The target is GTP diphosphokinase.

Target sequence: MNQWDLFLSPYHQAIDELKVKLKGIRKQFINEGKSSPIEFVTGRVKPVPSIIEKANTRGIAFDKLSEEMYDIAGLRLMCQFVDDIDVVVNMLKARRDFEVVEERDYIKDTKESGYRSYHVIIKYPIETLSGQKFILAEIQIRTLAMNFWATIEHTLRYKYSGDYPPEIRTRLERAAEAAFLLDEEMSEIREEIQEAQKYYTEQRSEKR

Starting nanobody, numbered sequentially along its chain: EVQLVESGGGLVQAGGSLRLSCVASGIDSSLFFMAWYRQPPGNERDWVATIIDDGAGYADSVKGRFTVSRDNAKNTLYLQMNSLEPEDTATYYCWDAANRIWGQGTLVTVSS

A model of the two together, with the target as the first chain:
Amino acid sequence: MNQWDLFLSPYHQAIDELKVKLKGIRKQFINEGKSSPIEFVTGRVKPVPSIIEKANTRGIAFDKLSEEMYDIAGLRLMCQFVDDIDVVVNMLKARRDFEVVEERDYIKDTKESGYRSYHVIIKYPIETLSGQKFILAEIQIRTLAMNFWATIEHTLRYKYSGDYPPEIRTRLERAAEAAFLLDEEMSEIREEIQEAQKYYTEQRSEKR
Amino acid sequence: EVQLVESGGGLVQAGGSLRLSCVASGIDSSLFFMAWYRQPPGNERDWVATIIDDGAGYADSVKGRFTVSRDNAKNTLYLQMNSLEPEDTATYYCWDAANRIWGQGTLVTVSS
């Protein structure tokens, strides 16, 4: 077992444990007969070459990785509706099994590229044979549309060296805005359906 | 359908305390995932506190001063607000996250 395998082992354990716990939330909503705010849970440990590259770019000393690189363990939570992202964020902040230590709202404060997501950094305790350890993990909360755009943009970025030409950047930004307009429309439709159901229920209650 | 009715708002001097109540009613009402939000005058609605089963979370601005709790027998959610400050002035809303239903709100005014 090399030194990277030993270093990353608790991160793999944290990802495995967190995926089970967060997938369980969707099941709990379904068991209660309610619509879940979470559609998918995914997670991964950042590959070693990516850890090295990011550490060099950010000026992070390798003996400080566990304290200063927040996304070695990364999870992604996908919501169907943009208005459910706040539900998920507040749920994460109320959990007793880890602490939310930082938040970044890239939905309200959209990145220049058009990237939208909500990021939380958690401090997660894991139990090992040598005692309790704390793992920093990044949870990205997105709609399916936000994730669609971000995943495709990441694929294009990976294959491209340098800055995008201005025309291509503008088209990517327009695509991101279109995805967000779709998210807003879908949340409004759900709210209107919910209002229509209130009116129907009130009419039935008044007849009783 | 679940309905939520808040009460307990009012005028209080800085440093004072208030306890807000939110009574849930209706078929399939449940308190397993509830939250408090507030909307200061002329501002957006801000998250205050969330309660899920036996866990609770708080916005940084209210940690240590506010406590969320519930009484399942009475189908009621509470927000105990201590050491109130003028910046706590807002309409406070109860929210059922599982049903995505808001209450009507109760006004809290904290005078200096």

All structures and binding effects described here come from computation, and none has been measured.

Trial 1. How would binding be expected to shift if the binder took on Thr50 to Leu?

Result: It would likely weaken. In the starting design, the binder's Thr50 in CDR2 rests against Ala94 on a target helix. With leucine, the complex cannot be modelled with confidence. The larger side chain may crowd a spot suited to a small, polar residue. The starting design remains the current lead.

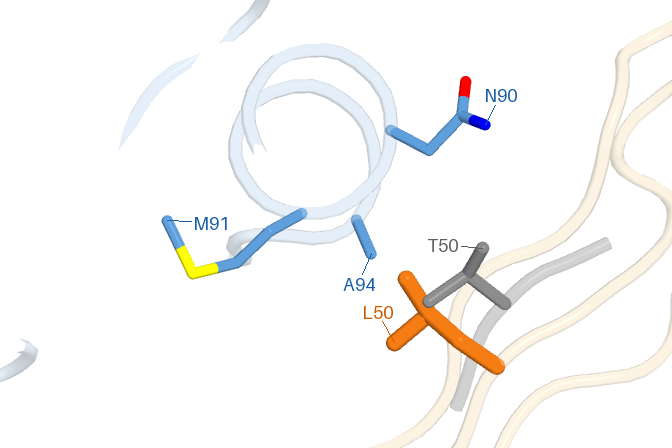
Thr50 to Leu near target Asn90, Met91 and Ala94, with the old side chain gray, the new one orange and target residues blue. These views use one predicted model apiece and draw its polar contacts as dashes; the text counts only contacts that most of the models share.

Trial 2. Does Phe32 to Thr in the binder's CDR1 weaken predicted binding?

Result: Yes, it does. The binder's Phe32 lies against the target's helical Phe29 and Glu32, whereas the threonine variant has no dependable placement. A short side chain probably cannot cover the surface that the ring does.

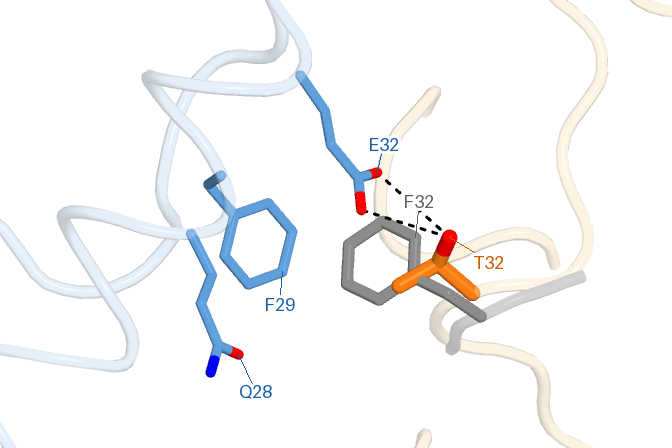
Phe32 to Thr, with target Gln28, Phe29 and Glu32.

Trial 3. Suppose the binder's Phe32 changes to His. Would that be an upgrade for predicted binding?

Result: No, a downgrade. Histidine keeps a flat ring, yet the binding arrangement becomes uncertain. Its smaller, more polar ring may be a poorer partner for the target's Phe29.

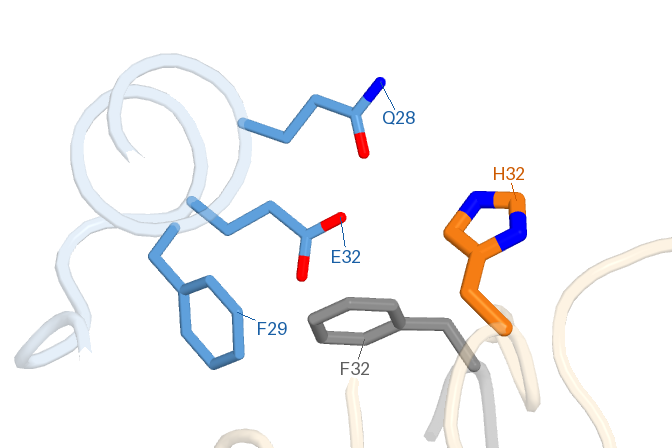
Phe32 to His beside the target's Gln28, Phe29 and Glu32.

Trial 4. What is the modelled binding outcome of Phe32 to Tyr in the binder?

Result: A reduction. Tyrosine adds only a hydroxyl, but no reliable complex emerges. There may be no room or hydrogen-bond partner for that group near the target's Phe29 and Glu32. Taken together, the three substitutions suggest that both the shape and the nonpolar character of phenylalanine matter.

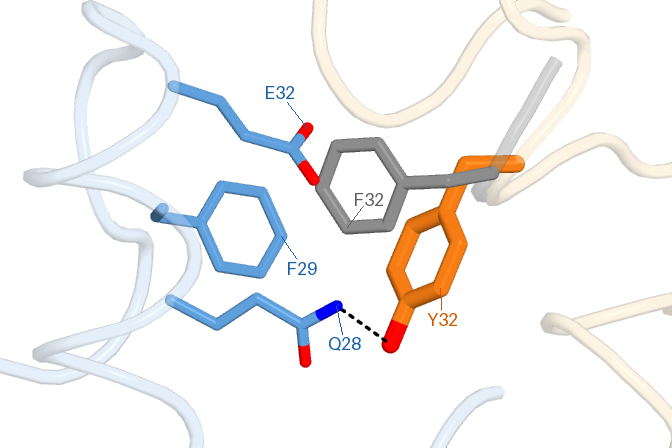
Phe32 to Tyr, shown with target Gln28, Phe29 and Glu32.

Trial 5. What is the expected affinity change when the binder carries both Phe32 to Thr and Arg100 to Tyr?

Result: A decrease. In the current lead, Arg100 of CDR3 forms a salt bridge with the target's Asp84. It also lies against target Ser35 and hydrogen-bonds to its backbone, though it sits near the like-charged Arg190. Tyrosine cannot supply the salt bridge, and the variant's placement is unclear. Since Phe32 to Thr is unfavorable alone, tyrosine's share of the loss is unknown.

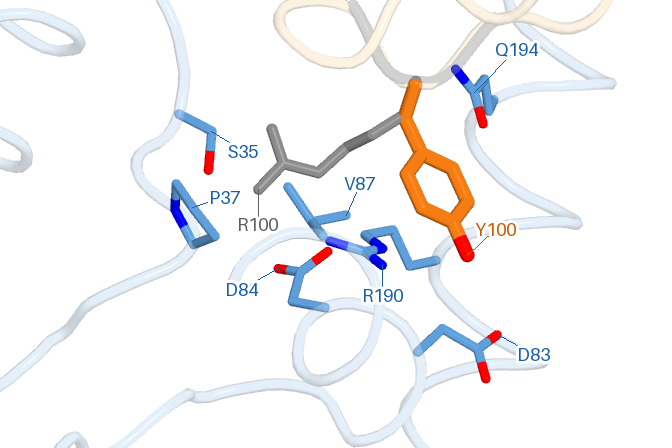
Arg100 to Tyr, overlaid on the earlier design's pose, with target Ser35, Asp84 and Arg190.

Trial 6. Are the binder mutations Asp54 to Tyr and Gly57 to Leu together predicted to help or harm binding?

Result: They harm it. In CDR2, Asp54 meets the target's loop residue Arg96 through packing, a salt bridge and a backbone hydrogen bond, while Gly57 only grazes target Lys93 and Ala94. The variant yields no trustworthy arrangement. Losing the charge pair could explain this, as could adding bulk where glycine has no side chain.

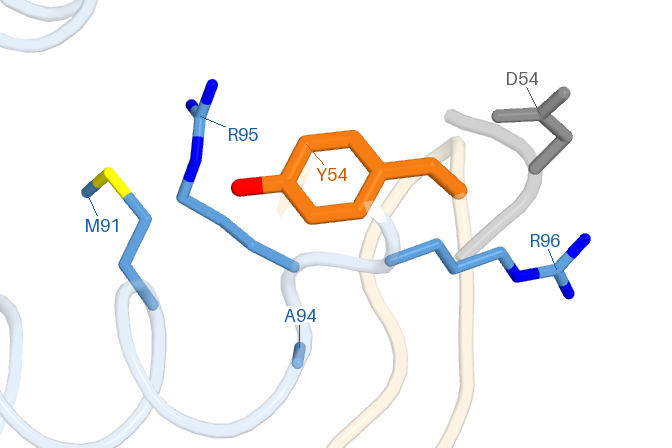
Asp54 to Tyr near target Ala94, Arg95 and Arg96.

Trial 7. How would predicted binding shift if the binder took on Gly55 to Glu and Trp95 to Leu?

Result: It would likely weaken. Gly55 in CDR2 just brushes the target's Ala94 and Arg96, and Trp95 at the base of CDR3 presses on target Val87. With both replaced, the model cannot settle on a complex. Glutamate could in principle pair with target Arg96, while leucine offers much less surface than tryptophan, but their effects cannot be separated.

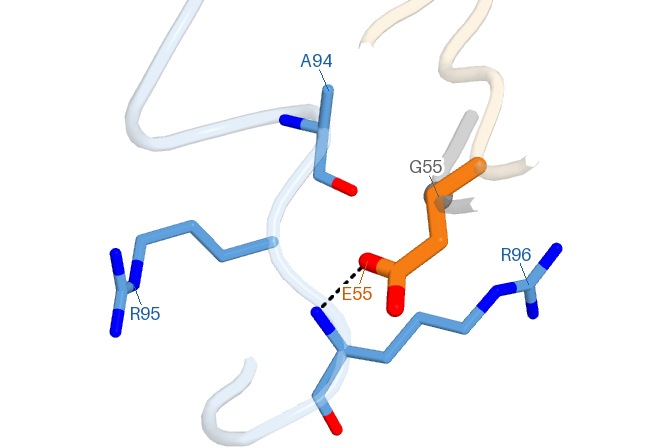
Gly55 to Glu, with target Ala94, Arg95 and Arg96.

Trial 8. Does the binder mutation Arg100 to Asn weaken modelled binding?

Result: Yes, it does. The arginine's links to target Asp84 and Ser35 give way to an uncertain docking. Asparagine can hydrogen-bond, but it is short and neutral. Arginine's reach and charge seem to be worth more than any relief from repulsion by the target's Arg190.

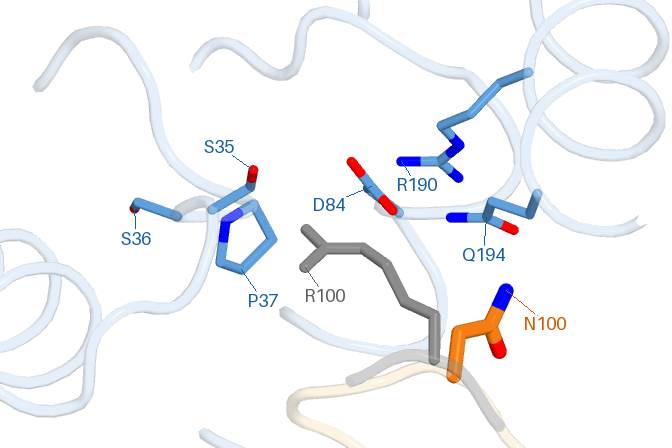
Arg100 to Asn among target Ser35, Asp84 and Arg190.

Trial 9. Suppose the binder's Ile101 changes to Leu. Would that be a predicted upgrade for binding?

Result: No, more of a wash. Neither side chain at this CDR3 position keeps a consistent contact with the target, which probably explains why exchanging similar hydrophobic residues matters little. The current lead keeps isoleucine.

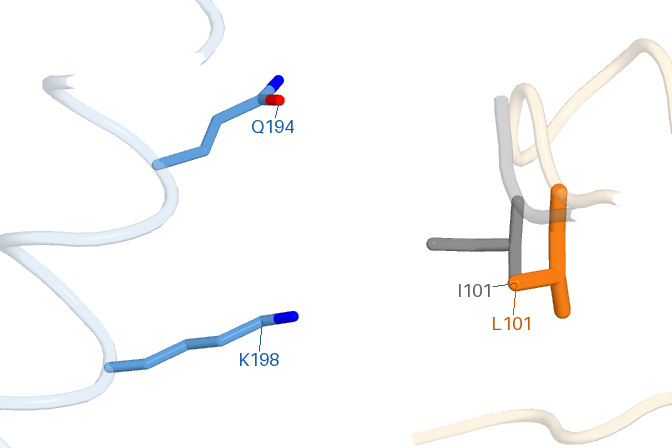
Ile101 to Leu, with target Gln194 and Lys198.

Trial 10. What is the computed binding outcome of Arg100 to Thr in the binder?

Result: A reduction. Threonine cannot reproduce the salt bridge to target Asp84 and is probably too short to reach the backbone of target Ser35. As with asparagine, the binder finds no convincing seat.

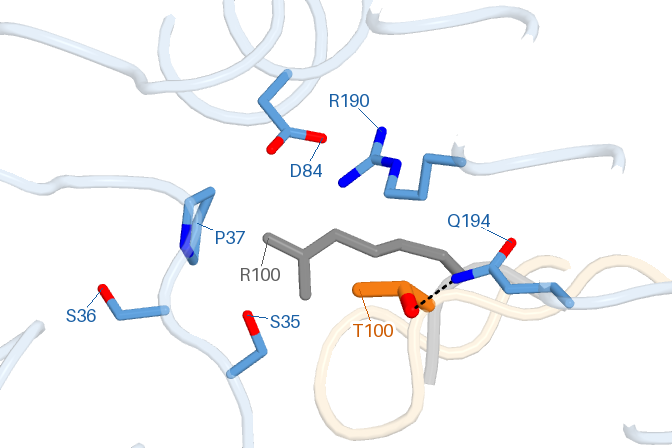
Arg100 to Thr near the target's Ser35, Asp84 and Arg190.

Trial 11. What is the expected affinity change for a binder with Asp54 to Glu and Arg100 to Tyr?

Result: A decrease. Both original residues form salt bridges, to target Arg96 and Asp84 respectively, and the variant's position is poorly defined. Glutamate keeps the negative charge on a longer arm, whereas tyrosine removes the positive one. The earlier trials make losing arginine a plausible cause, although glutamate may contribute.

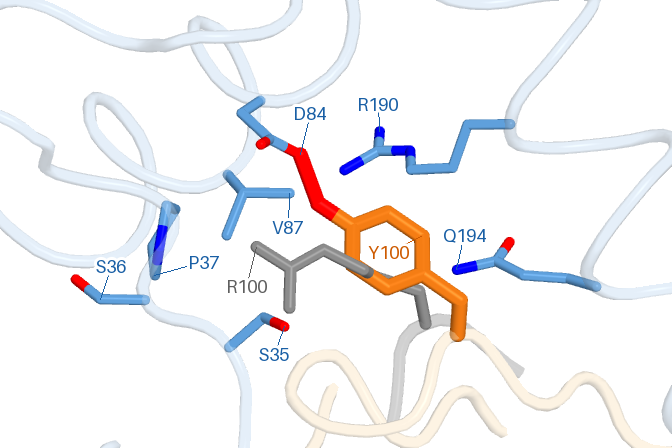
Arg100 to Tyr, with target Ser35, Asp84, Val87 and Arg190.

Trial 12. Are Phe32 to Met and Gly57 to Asp in the binder predicted to help or harm binding?

Result: They harm it. No firm arrangement emerges for this pair. Methionine is nonpolar but lacks the flat ring that meets target Phe29 and Glu32. Aspartate adds charge near target Lys93 and Ala94 and restricts a backbone that glycine leaves flexible. Either change could be responsible.

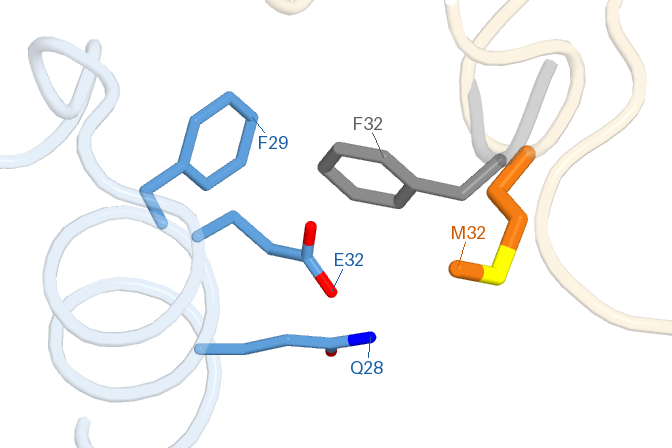
Phe32 to Met, superposed on the earlier design's pose, with target Gln28, Phe29 and Glu32.

Trial 13. How would binding be expected to shift if the binder took on Thr50 to Tyr and Ala56 to Asp?

Result: It would likely weaken. Thr50 sits against the target's Ala94, and Ala56 in CDR2 lightly touches target Lys93 and Ala94. The variant cannot be placed reliably. Crowding by tyrosine would fit the leucine result at position 50, but the new aspartate may also interfere.

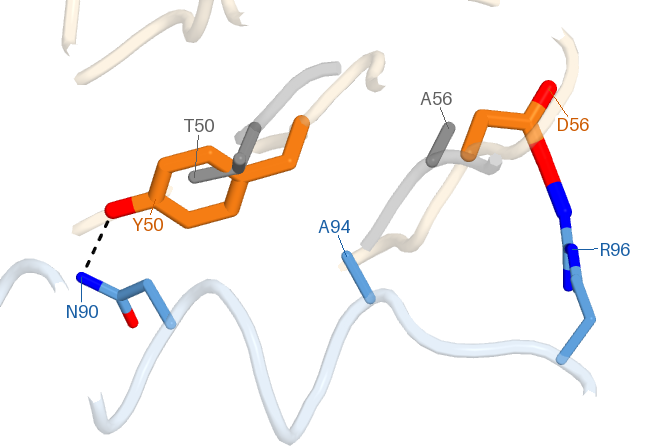
Thr50 to Tyr and Ala56 to Asp, with target Asn90, Ala94 and Arg96.

Trial 14. Does combining Ala56 to Glu with Arg100 to Ser in the binder weaken predicted binding?

Result: Yes, it does. Serine gives up the charge that pairs with target Asp84, and glutamate puts a long acidic chain where alanine skims target Lys93 and Ala94. The modelled complex is doubtful. Losing arginine may be enough to explain this, so the trial says little about glutamate itself.

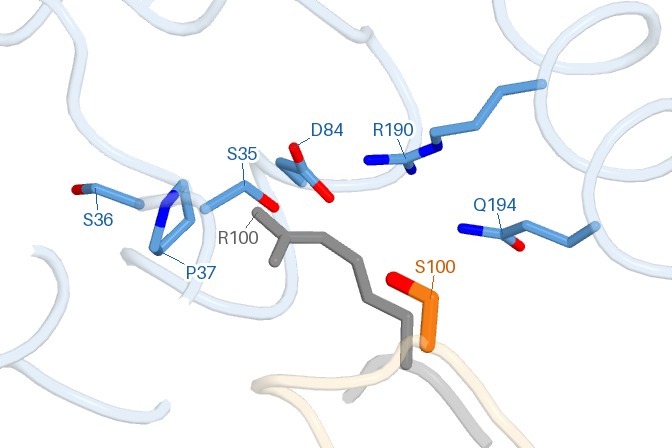
Arg100 to Ser beside target Ser35, Asp84 and Arg190.

Trial 15. Suppose the binder takes on Asp28 to Ser and Asn99 to Asp. Would that be an upgrade for predicted binding?

Result: Yes, an upgrade. In CDR3, Asn99 hydrogen-bonds to the target's loop residue Lys34, while Asp99 packs against that lysine and forms a salt bridge. In CDR1, Asp28 only grazes the same lysine, and Ser28 has no lasting contact. Elsewhere, the binder's Tyr37 loses its hydrogen bond to target Asn90.

The pair in effect moves a negative charge to a position better placed to meet the lysine. That plausibly explains the gain, though neither mutation is tested alone. Both enter the current lead.

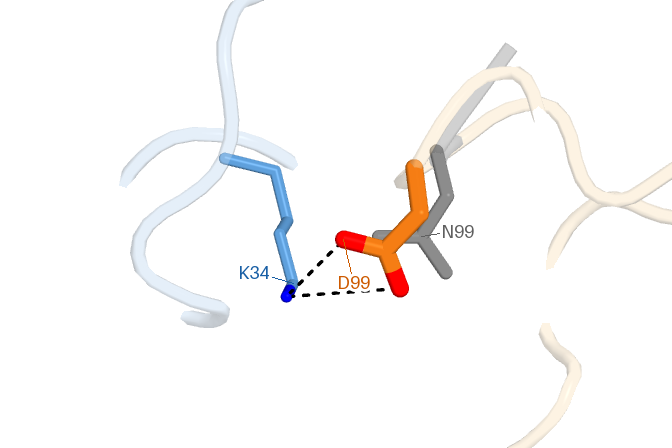
Asn99 to Asp next to the target's Lys34.

Trial 16. What is the modelled binding outcome of Gly55 to Ser in the binder?

Result: An improvement. Glycine hardly reaches the target's Ala94 and Arg96, whereas serine rests against Arg96. Other contacts shift too. The binder's Phe32 trades target Gln28 for Lys34. Target Asn90 gains packing from the binder's Phe33 and regains the Tyr37 hydrogen bond, but loses packing from Trp47. A backbone hydrogen bond between binder Ala56 and target Ala94 also disappears.

A small polar side chain seems to fill the gap at this edge, though the benefit may partly come from the wider rearrangement. Ser55 joins the current lead.

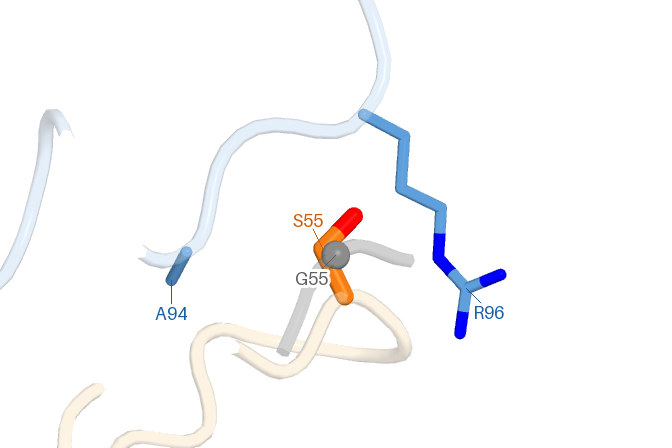
Gly55 to Ser, with target Ala94 and Arg96.

Trial 17. What is the expected affinity change for the binder's Ile52 to Met variant?

Result: An increase. Ile52 in CDR2 touches the target's Met91 and Ala94, while methionine keeps only the Met91 contact. Farther away, the binder's Arg100 gains packing against target Val87. A flexible, unbranched chain may fit this nonpolar patch more comfortably, but the local contacts alone do not explain the gain. Met52 is carried into the current lead.

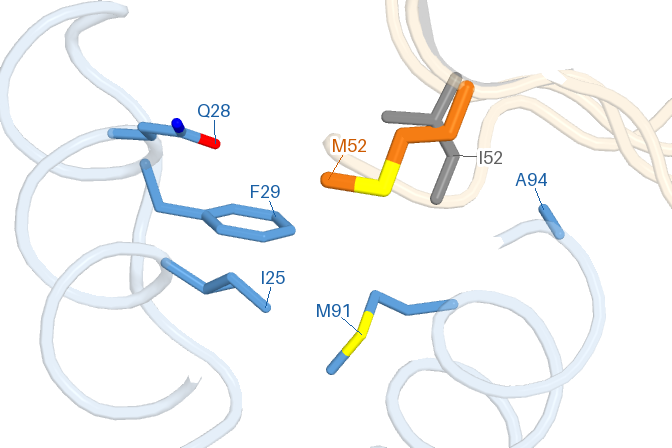
Ile52 to Met near target Phe29, Met91 and Ala94.

Trial 18. Are Asp53 to Gly and Ala97 to Val in the binder predicted to help or harm binding?

Result: They help. In CDR3, Ala97 scarcely reaches the target's Val87, while valine packs against it. In CDR2, Asp53 hydrogen-bonds to target Gln28 in the starting design but has no regular contact in the current lead, and neither does glycine. The binder's Met52 now reaches target Ala94 and Arg95. In exchange, three packing contacts go: binder Phe32 with target Phe29, Phe33 with Val87, and Trp95 with Asn90.

Valine may fill a hydrophobic gap, and glycine may let the neighboring methionine settle, but the credit cannot be divided. Both mutations are kept.

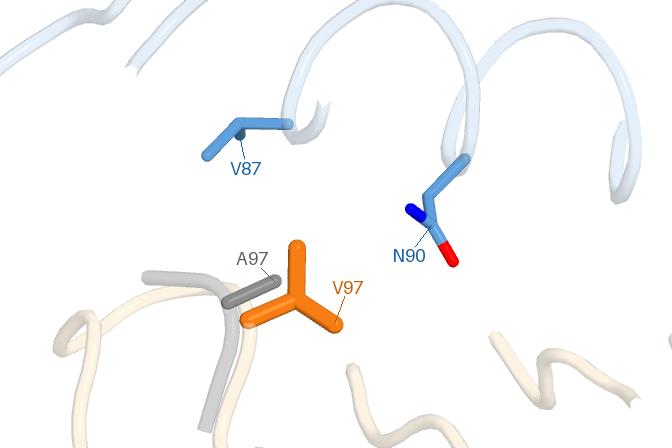
Ala97 to Val, with target Val87 and Asn90.

The best design overall carries Asp28 to Ser, Ile52 to Met, Asp53 to Gly, Gly55 to Ser, Ala97 to Val and Asn99 to Asp. It is predicted to bind far better than the starting nanobody, and its interface is modelled with confidence.

Final sequence: EVQLVESGGGLVQAGGSLRLSCVASGISSSLFFMAWYRQPPGNERDWVATIMGDSAGYADSVKGRFTVSRDNAKNTLYLQMNSLEPEDTATYYCWDVADRIWGQGTLVTVSS

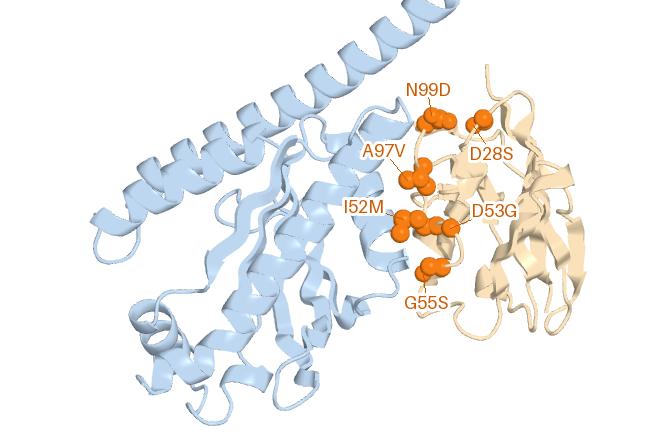
The whole final complex, with the target pale blue, the binder pale orange and side chains that differ from the start as orange spheres.

The predictions favor nonpolar side chains over the target's helical surface. The binder's Phe33 covers target Phe29, Asn90 and Met91, and its flexible Met52 spans Met91, Ala94 and Arg95. Binder Trp95 and Val97 meet target Val87, while Phe32 lies against target Glu32 and Lys34. Polar partners suit the target's Asn90, which hydrogen-bonds with the binder's Thr50 and framework residues Tyr37 and Trp47. A small serine at binder position 55 bonds to the backbone of target Ala94.

Around this core, the predictions favor complementary charges: binder Asp99 for target Lys34, framework Glu44 for target Lys108, and the long Arg100 for target Asp84 and the Ser35 backbone. They argue against replacing the binder's Phe32, even with another ring, enlarging Thr50, or trading Arg100 for a short neutral residue. Changes at binder Asp54, Ala56, Gly57 and Trp95 call for caution, though the evidence against them comes only from paired mutations.